Biochemist: The target is a bacterial protein containing a TipAS antibiotic-recognition domain. Its sequence is: MHKLSKEYLAECVQALDIEQTDSLSSTDNWAHVNKTLVHQDWDILYKKLAEYVDETAVNNESVQALMKEHFEIACRFYIPSKKAYIGMAIFYNQNEDMKKFHNSYHPAMVEYLGDAIVYYADNNL

The binder is a nanobody, numbered sequentially along its chain, and starts as: QLQLVESGGGLVQAGGSMRLSCAASRNIIDYEVGWHRQAPGKQRELVAKIYRTDIYYADSVKGRFTISRDNTKNTVYLQMNSLKVEDTAVYYCAADLLMELIEYWGQGTQVTVSS

A model of the two together, with the target as the first chain:
Amino acid sequence: MHKLSKEYLAECVQALDIEQTDSLSSTDNWAHVNKTLVHQDWDILYKKLAEYVDETAVNNESVQALMKEHFEIACRFYIPSKKAYIGMAIFYNQNEDMKKFHNSYHPAMVEYLGDAIVYYADNNL
Amino acid sequence: QLQLVESGGGLVQAGGSMRLSCAASRNIIDYEVGWHRQAPGKQRELVAKIYRTDIYYADSVKGRFTISRDNTKNTVYLQMNSLKVEDTAVYYCAADLLMELIEYWGQGTQVTVSS
Repeated sequence: MHKLSKEYLAECVQALDIEQTDSLSSTDNWAHVNKTLVHQDWDILYKKLAEYVDETAVNNESVQALMKEHFEIACRFYIPSKKAYIGMAIFYNQNEDMKKFHNSYHPAMVEYLGDAIVYYADNNL
Repeated sequence: QLQLVESGGGLVQAGGSMRLSCAASRNIIDYEVGWHRQAPGKQRELVAKIYRTDIYYADSVKGRFTISRDNTKNTVYLQMNSLKVEDTAVYYCAADLLMELIEYWGQGTQVTVSS
């Protein structure tokens, strides 16, 4: 993720902000979303993903199958663009609460997940 | 941990105005911040919330209450005008990361509207 240009990273952060704000406005603040179920499903996924963090590259097929699930869970809110999905990885790595949350599954999780998101987005979105 | 401290509550006559403040211990730009209230014998209800330019008001307060935020002061305000006895409640500030289940709550501030 640090291999991306500062300009591209800024575009991704902007895409996330615009797309989230637009979807909140159009859906009565995501009234259609059961956040508890979303986070239960992400919890199951993160426990599986944690088993790959130490020894498995993010481009591994099993890891990328988990990333497809991660993306599909995010789609319950709205369908992120490529840049907005990468923007989520940037947000996870920059927000102290998000870093602590993800790293509770594995000390290197937030960085690994961010790299896995970028790879998924580059190859599928 | 993000700390939220409400202030500005008190006693006010019906028809009067009052401004509540919610001061955050750090930057809250990424958070949706809302005001909730709980009247005696009732369930807590959402009053207003703000995220970026997206603002929501409960029907019972539309046109009378205004939520705003000053990110340079890490503070969110609730301006309450044309107050009614029915607005009497403890008002709580809450901050939430949008897609996440991470929530922070203040201790509450009492608003009492006398007839």

Where do they meet?

Structural biologist: At a mostly helical site. The binder's CDR2 faces the target stretch from D17 to N29, CDR1 lies near target F91 and D97, and CDR3 reaches target W30, K35, H39, F77 and M88. Every structure and binding effect we discuss is a computational prediction, not a measurement.

Biochemist: Does L101F make binding tighter, looser or the same?

Structural biologist: Looser, by prediction. This CDR3 leucine rests against target K35 and H39, whereas phenylalanine meets V38 and H39. Nearby, binder L98 and M99 lose their backbone hydrogen bonds to target K35 and H39, suggesting that the bulkier ring displaces the loop. The starting sequence remains the working design.

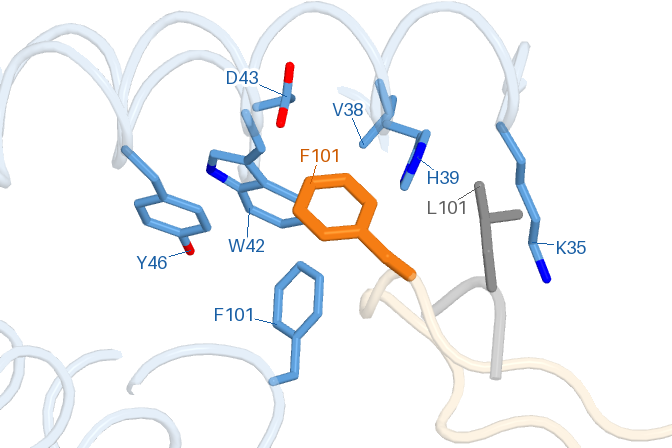
L101F near target K35, V38 and H39, with the old side chain gray, the new one orange and target residues blue. These views use one predicted model apiece and draw its polar contacts as dashes; some don't hold up in repeat predictions, and the text doesn't count them.

Biochemist: How does M99W alter the interaction?

Structural biologist: The predicted interaction is greatly diminished. This CDR3 methionine nestles among target W30, F77, Y78 and M88, with a backbone hydrogen bond to H39. The mutant cannot be placed reliably on the target, so it is only an inference that tryptophan is too large for the pocket.

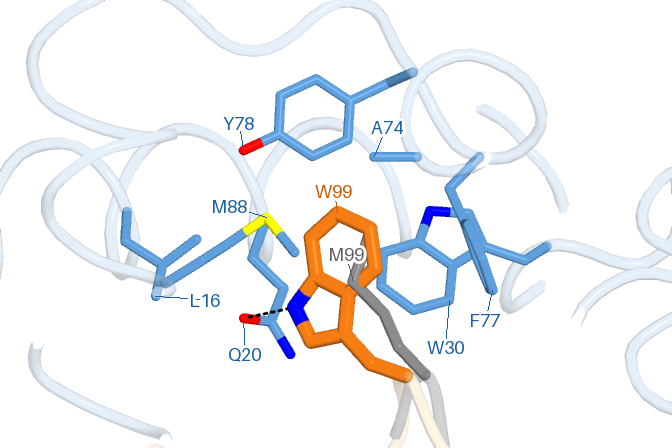
M99W among target W30, F77, Y78 and M88.

Biochemist: Is D54A tolerated without loss of affinity?

Structural biologist: Yes, and predicted affinity even improves greatly. The CDR2 aspartate only grazes target L24, S25 and N29, while alanine settles against T21 and L24. Binder Y56 gains contact with target D28 and N29, though binder D30 loses its hydrogen bond to N95. Removing a poorly paired charge probably lets CDR2 sit more snugly. D54A enters the working design.

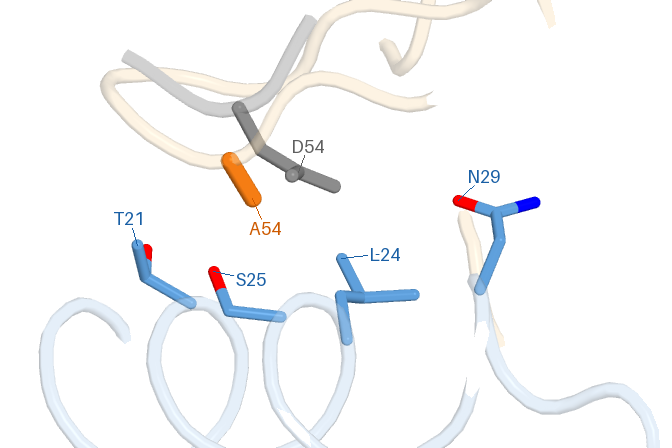
D54A beside target T21, L24, S25 and N29.

Biochemist: On that background, what is the verdict on D30Y?

Structural biologist: Looser binding is expected. In CDR1, aspartate and tyrosine both lie against target F91, so the ring finds no new partner. The contacts do not explain the decline.

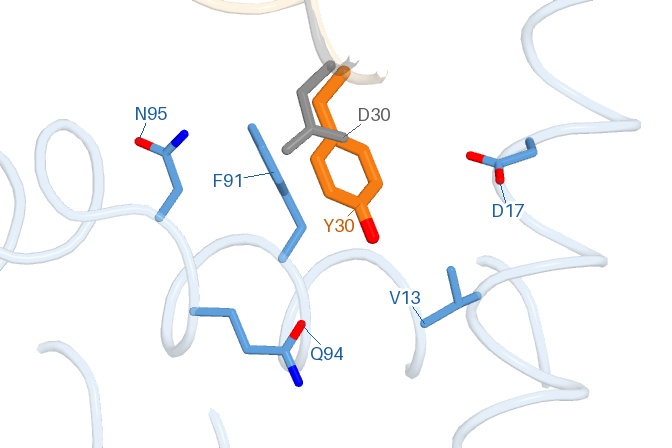
D30Y near target D17, F91 and N95.

Biochemist: What does E100G do to the interaction?

Structural biologist: It diminishes the modelled interaction. This CDR3 glutamate touches target H39 and M98 and hydrogen-bonds to Y92; glycine merely brushes K35 and H39. Binder M99 picks up target W42, but binder I102 loses target M98. The missing side chain and a floppier backbone may both contribute.

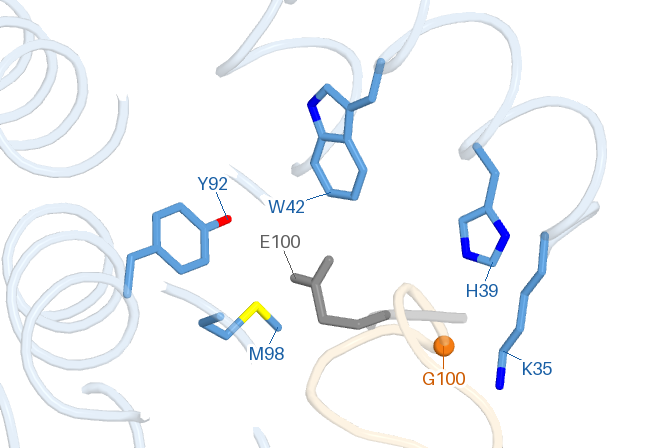
E100G with target K35, H39, Y92 and M98.

Biochemist: Can the binder take R52N without losing affinity?

Structural biologist: Yes, with computed affinity about unchanged. The CDR2 arginine forms a salt bridge with target D17. Asparagine instead hydrogen-bonds to D17 and T21 and leans on T21, apparently an even trade. The working design keeps arginine.

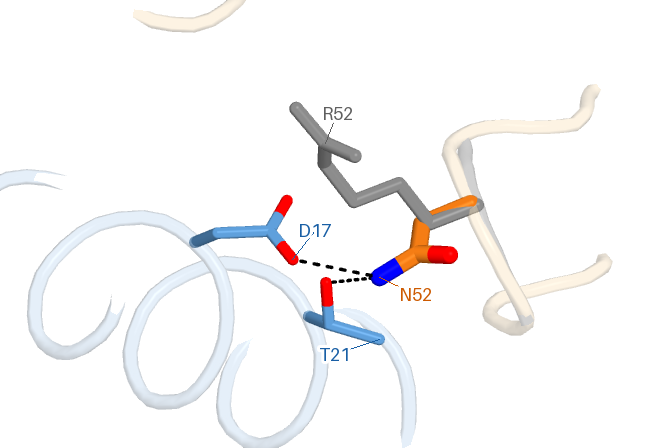
R52N beside target D17 and T21.

Biochemist: Tighter, looser or the same with D30F?

Structural biologist: Much looser, in the prediction. Phenylalanine touches target F91 as aspartate does, while binder A54 loses contact with target T21. That hardly accounts for so large a drop, but together with the tyrosine mutant it suggests that this CDR1 position accommodates aromatic rings poorly.

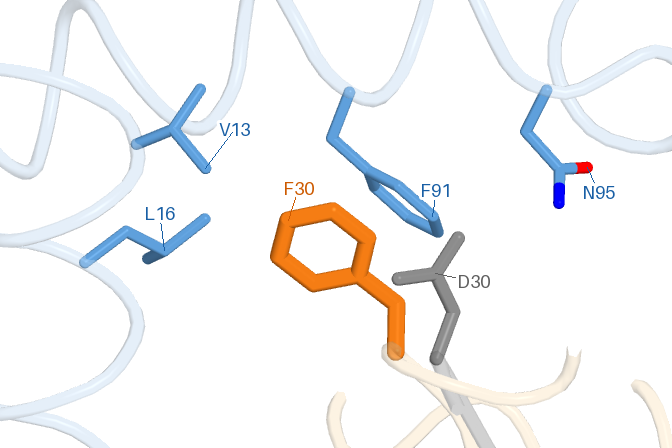
D30F near target V13, L16, F91 and N95.

Biochemist: How does the interaction respond to D96N?

Structural biologist: It is predicted to weaken. The CDR3 aspartate makes a salt bridge with target K35, which the similarly sized but neutral asparagine scarcely contacts. That points to the charge as the useful feature. Farther away, binder A54 loses target T21, and binder Y56 loses target D28 and N29.

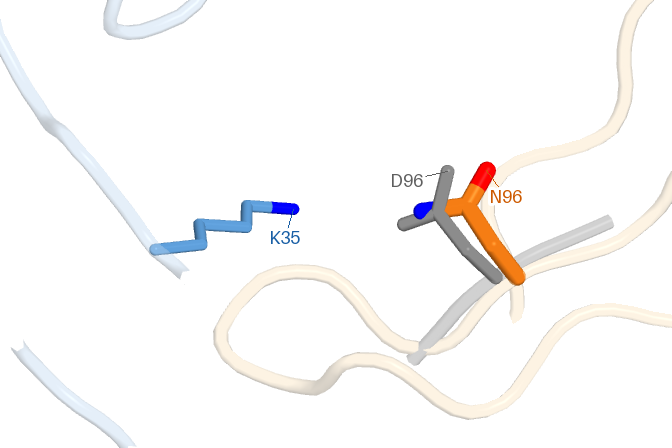
D96N beside target K35.

Biochemist: Does affinity hold up with Y51L?

Structural biologist: No, predicted affinity falls sharply. This CDR2 tyrosine hydrogen-bonds to target Q20 and lies across T21 and L24, whereas leucine hardly reaches L24. Binder Y56 also parts from target D28 and N29, and binder M99 from target Y78. Hydrophobicity alone seems no substitute for tyrosine's reach and hydroxyl.

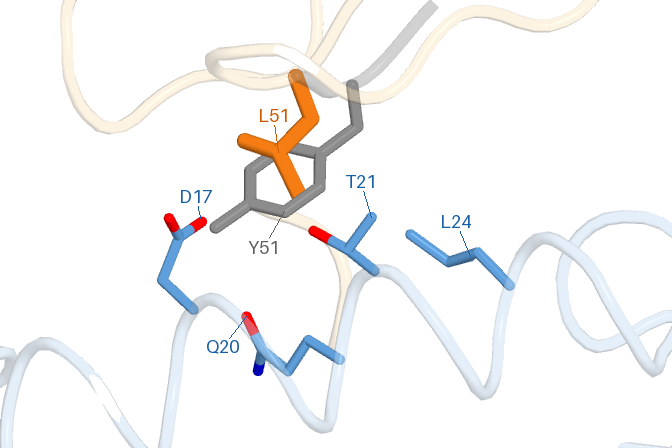
Y51L with target D17, Q20, T21 and L24.

Biochemist: What is your verdict on D96E?

Structural biologist: Tighter, as modelled. Glutamate preserves the salt bridge to target K35, and binder L98 gains contact with target Q20. The extra methylene may let the loop settle better while retaining the charge that asparagine lacks. D96E joins D54A in the working design.

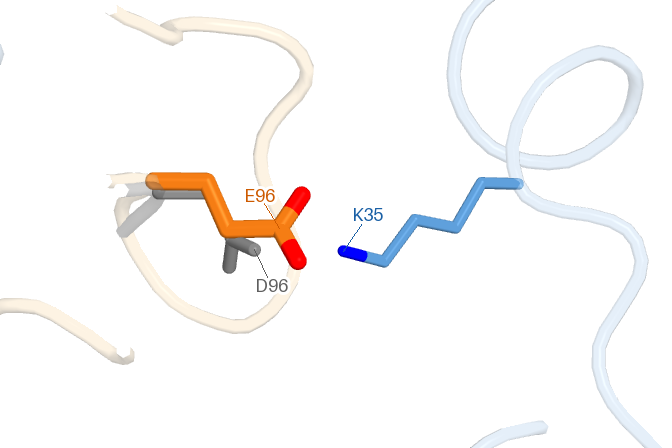
D96E beside target K35.

Biochemist: How does L97I affect the interaction?

Structural biologist: The computed interaction is enhanced. Both isomers sit against target F91 and M98, but with isoleucine, binder E100 also packs against target Y92. Branching closer to the backbone may shape CDR3 favorably. This change is carried forward too.

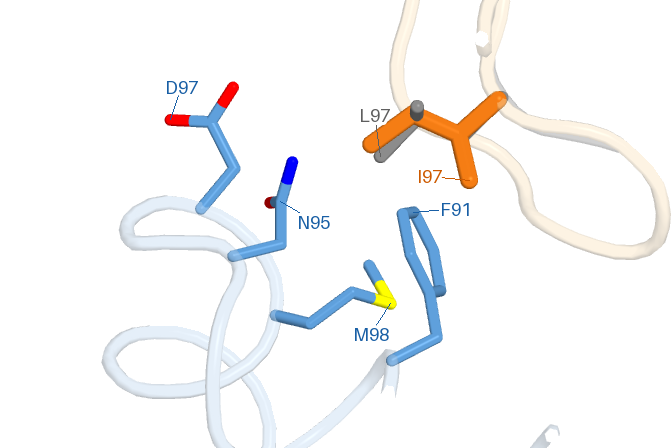
L97I near target F91, N95, D97 and M98.

Biochemist: Is Y56E tolerated?

Structural biologist: No, a large loss of affinity is predicted. The CDR2 tyrosine rests on target loop residues D28 and N29. Glutamate hydrogen-bonds to N29 but brings a negative charge close to D28, and repulsion plus the lost ring packing probably outweighs that bond. Binder E100 also loses its hold on target Y92.

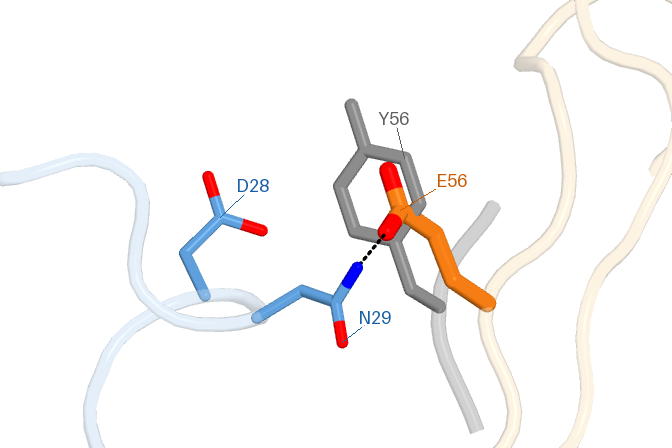
Y56E beside target D28 and N29.

Biochemist: Is binding tighter, looser or the same with I102T?

Structural biologist: About the same, by prediction. This CDR3 isoleucine contacts target D97 and M98, while threonine keeps only D97, and binder L101 loses target K35. Those lost contacts appear dispensable here. Isoleucine stays in the working design.

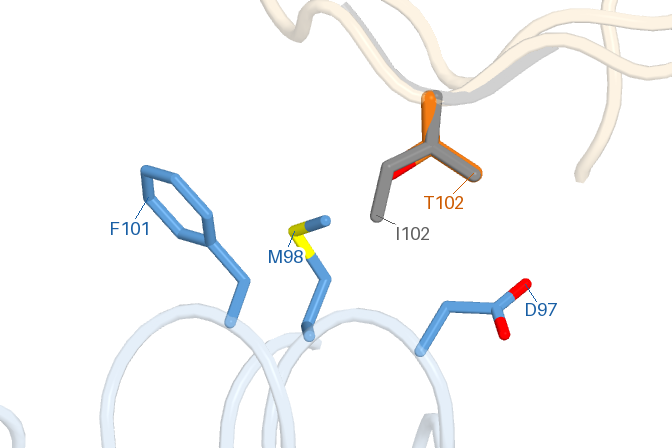
I102T near target D97, M98 and F101.

Biochemist: What happens to the interaction with R52E?

Structural biologist: It is expected to diminish. Glutamate touches target D17 and T21, but the salt bridge to D17 gives way to neighboring negative charges. Hydrogen bonds from binder E32 to target N29 and binder Y51 to target Q20 also disappear. Since neutral asparagine is tolerated, repulsion is a likelier cause than the missing bridge.

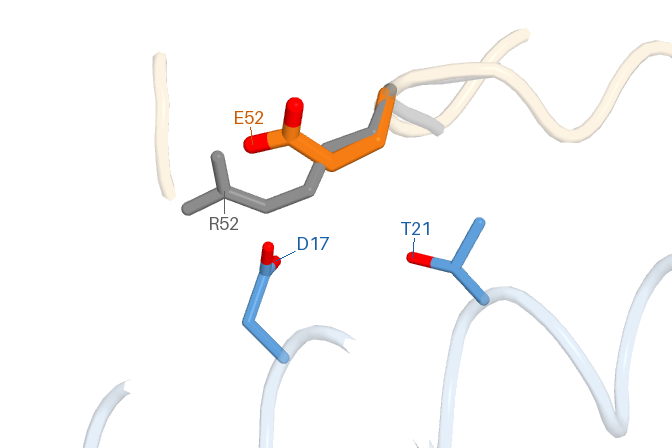
R52E beside target D17 and T21.

Biochemist: Is affinity preserved with R52F?

Structural biologist: Yes, modelled affinity is essentially unchanged. Phenylalanine stays against target D17 without a salt bridge, and binder Y51 adds packing against target Q20. This supports the idea that a positive charge is optional here. The working design retains arginine.

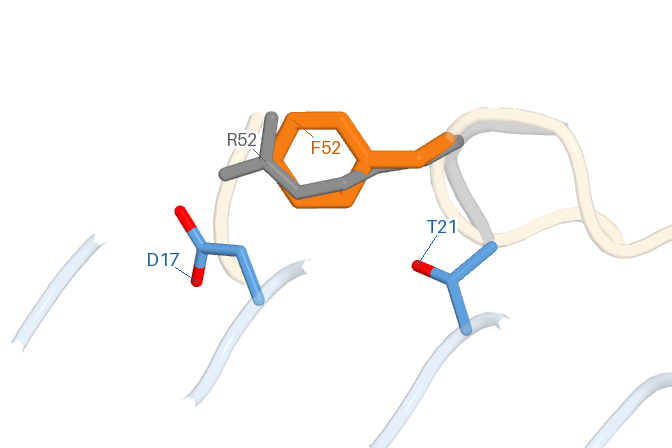
R52F beside target D17 and T21.

Biochemist: Which way does binding go with L98K?

Structural biologist: It is predicted to be far looser. This CDR3 leucine fits against target Q20, L24 and W30. Lysine keeps those neighbors and adds a hydrogen bond to target Q20 and a backbone one to K35, but burying a charge beside leucine and tryptophan probably costs more. Binder E100 and L101 also lose packing against target Y92 and K35, respectively.

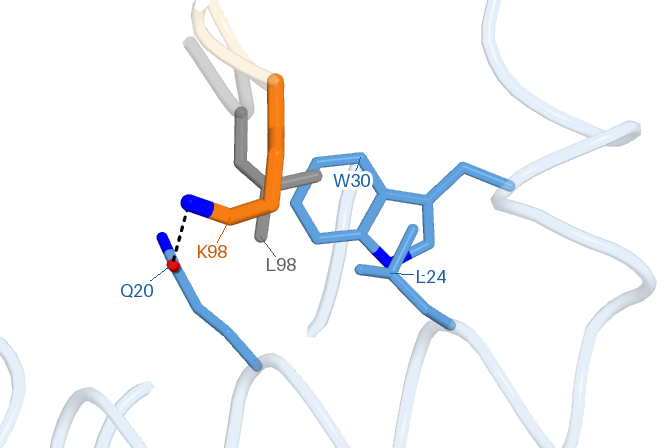
L98K among target Q20, L24 and W30.

Biochemist: How does M99I alter the interaction?

Structural biologist: It greatly diminishes the predicted interaction. In the working design, methionine contacts target W30, A74, F77 and M88. Isoleucine keeps W30, F77 and the backbone bond to H39, and gains W42, but loses A74 and M88. Binder E100 also loses its backbone bond to target K35. With tryptophan faring badly too, the pocket seems to suit a long, slender, flexible side chain.

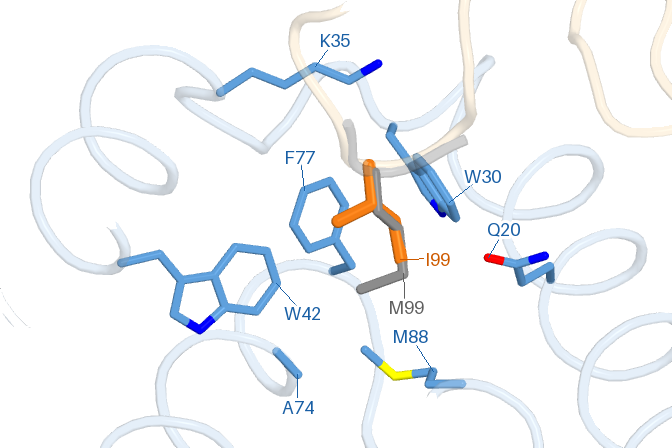
M99I among target W30, W42, A74, F77 and M88.

Biochemist: Which design ranks best overall?

Structural biologist: D54A+D96E+L97I, which is predicted to bind far better than the start. Its sequence is: QLQLVESGGGLVQAGGSMRLSCAASRNIIDYEVGWHRQAPGKQRELVAKIYRTAIYYADSVKGRFTISRDNTKNTVYLQMNSLKVEDTAVYYCAAEILMELIEYWGQGTQVTVSS

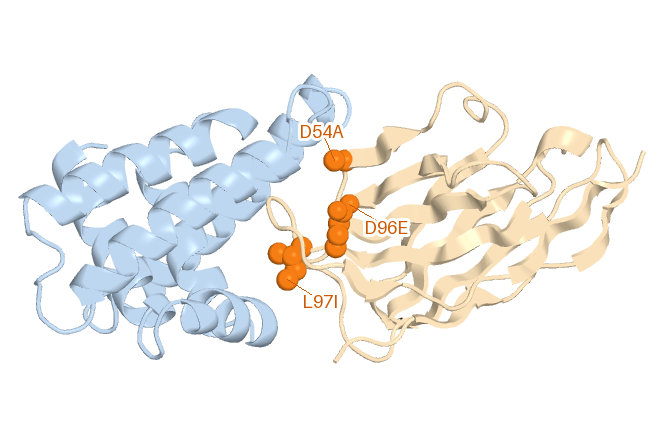
The whole final complex, with the target pale blue, the binder pale orange and the side chains of D54A+D96E+L97I as orange spheres.

Biochemist: So what does this target want from a binder?

Structural biologist: The predictions favor a closely fitted hydrophobic stretch in CDR3: isoleucine at 97 against target F91 and M98, leucine at 98 against target L24 and W30, and methionine at 99 reaching target A74 and M88. Around it, they favor an acid at binder 96 for target K35, preferably glutamate, another glutamate at 100 for target Y92, and leucine at 101 beside target H39.

In CDR2, they favor tyrosines at 51 and 56, with a small, neutral alanine at 54 against target T21 and L24. Binder positions 52 and 102 are more forgiving, the first accepting asparagine or phenylalanine and the second threonine.

They disfavor acids at binder 52, 54 and 56, lysine at 98, aromatic rings at 30 and 101, and a bulkier or branched replacement at 99. They also argue against swapping tyrosine for leucine at 51, neutralizing 96 or removing the side chain at 100.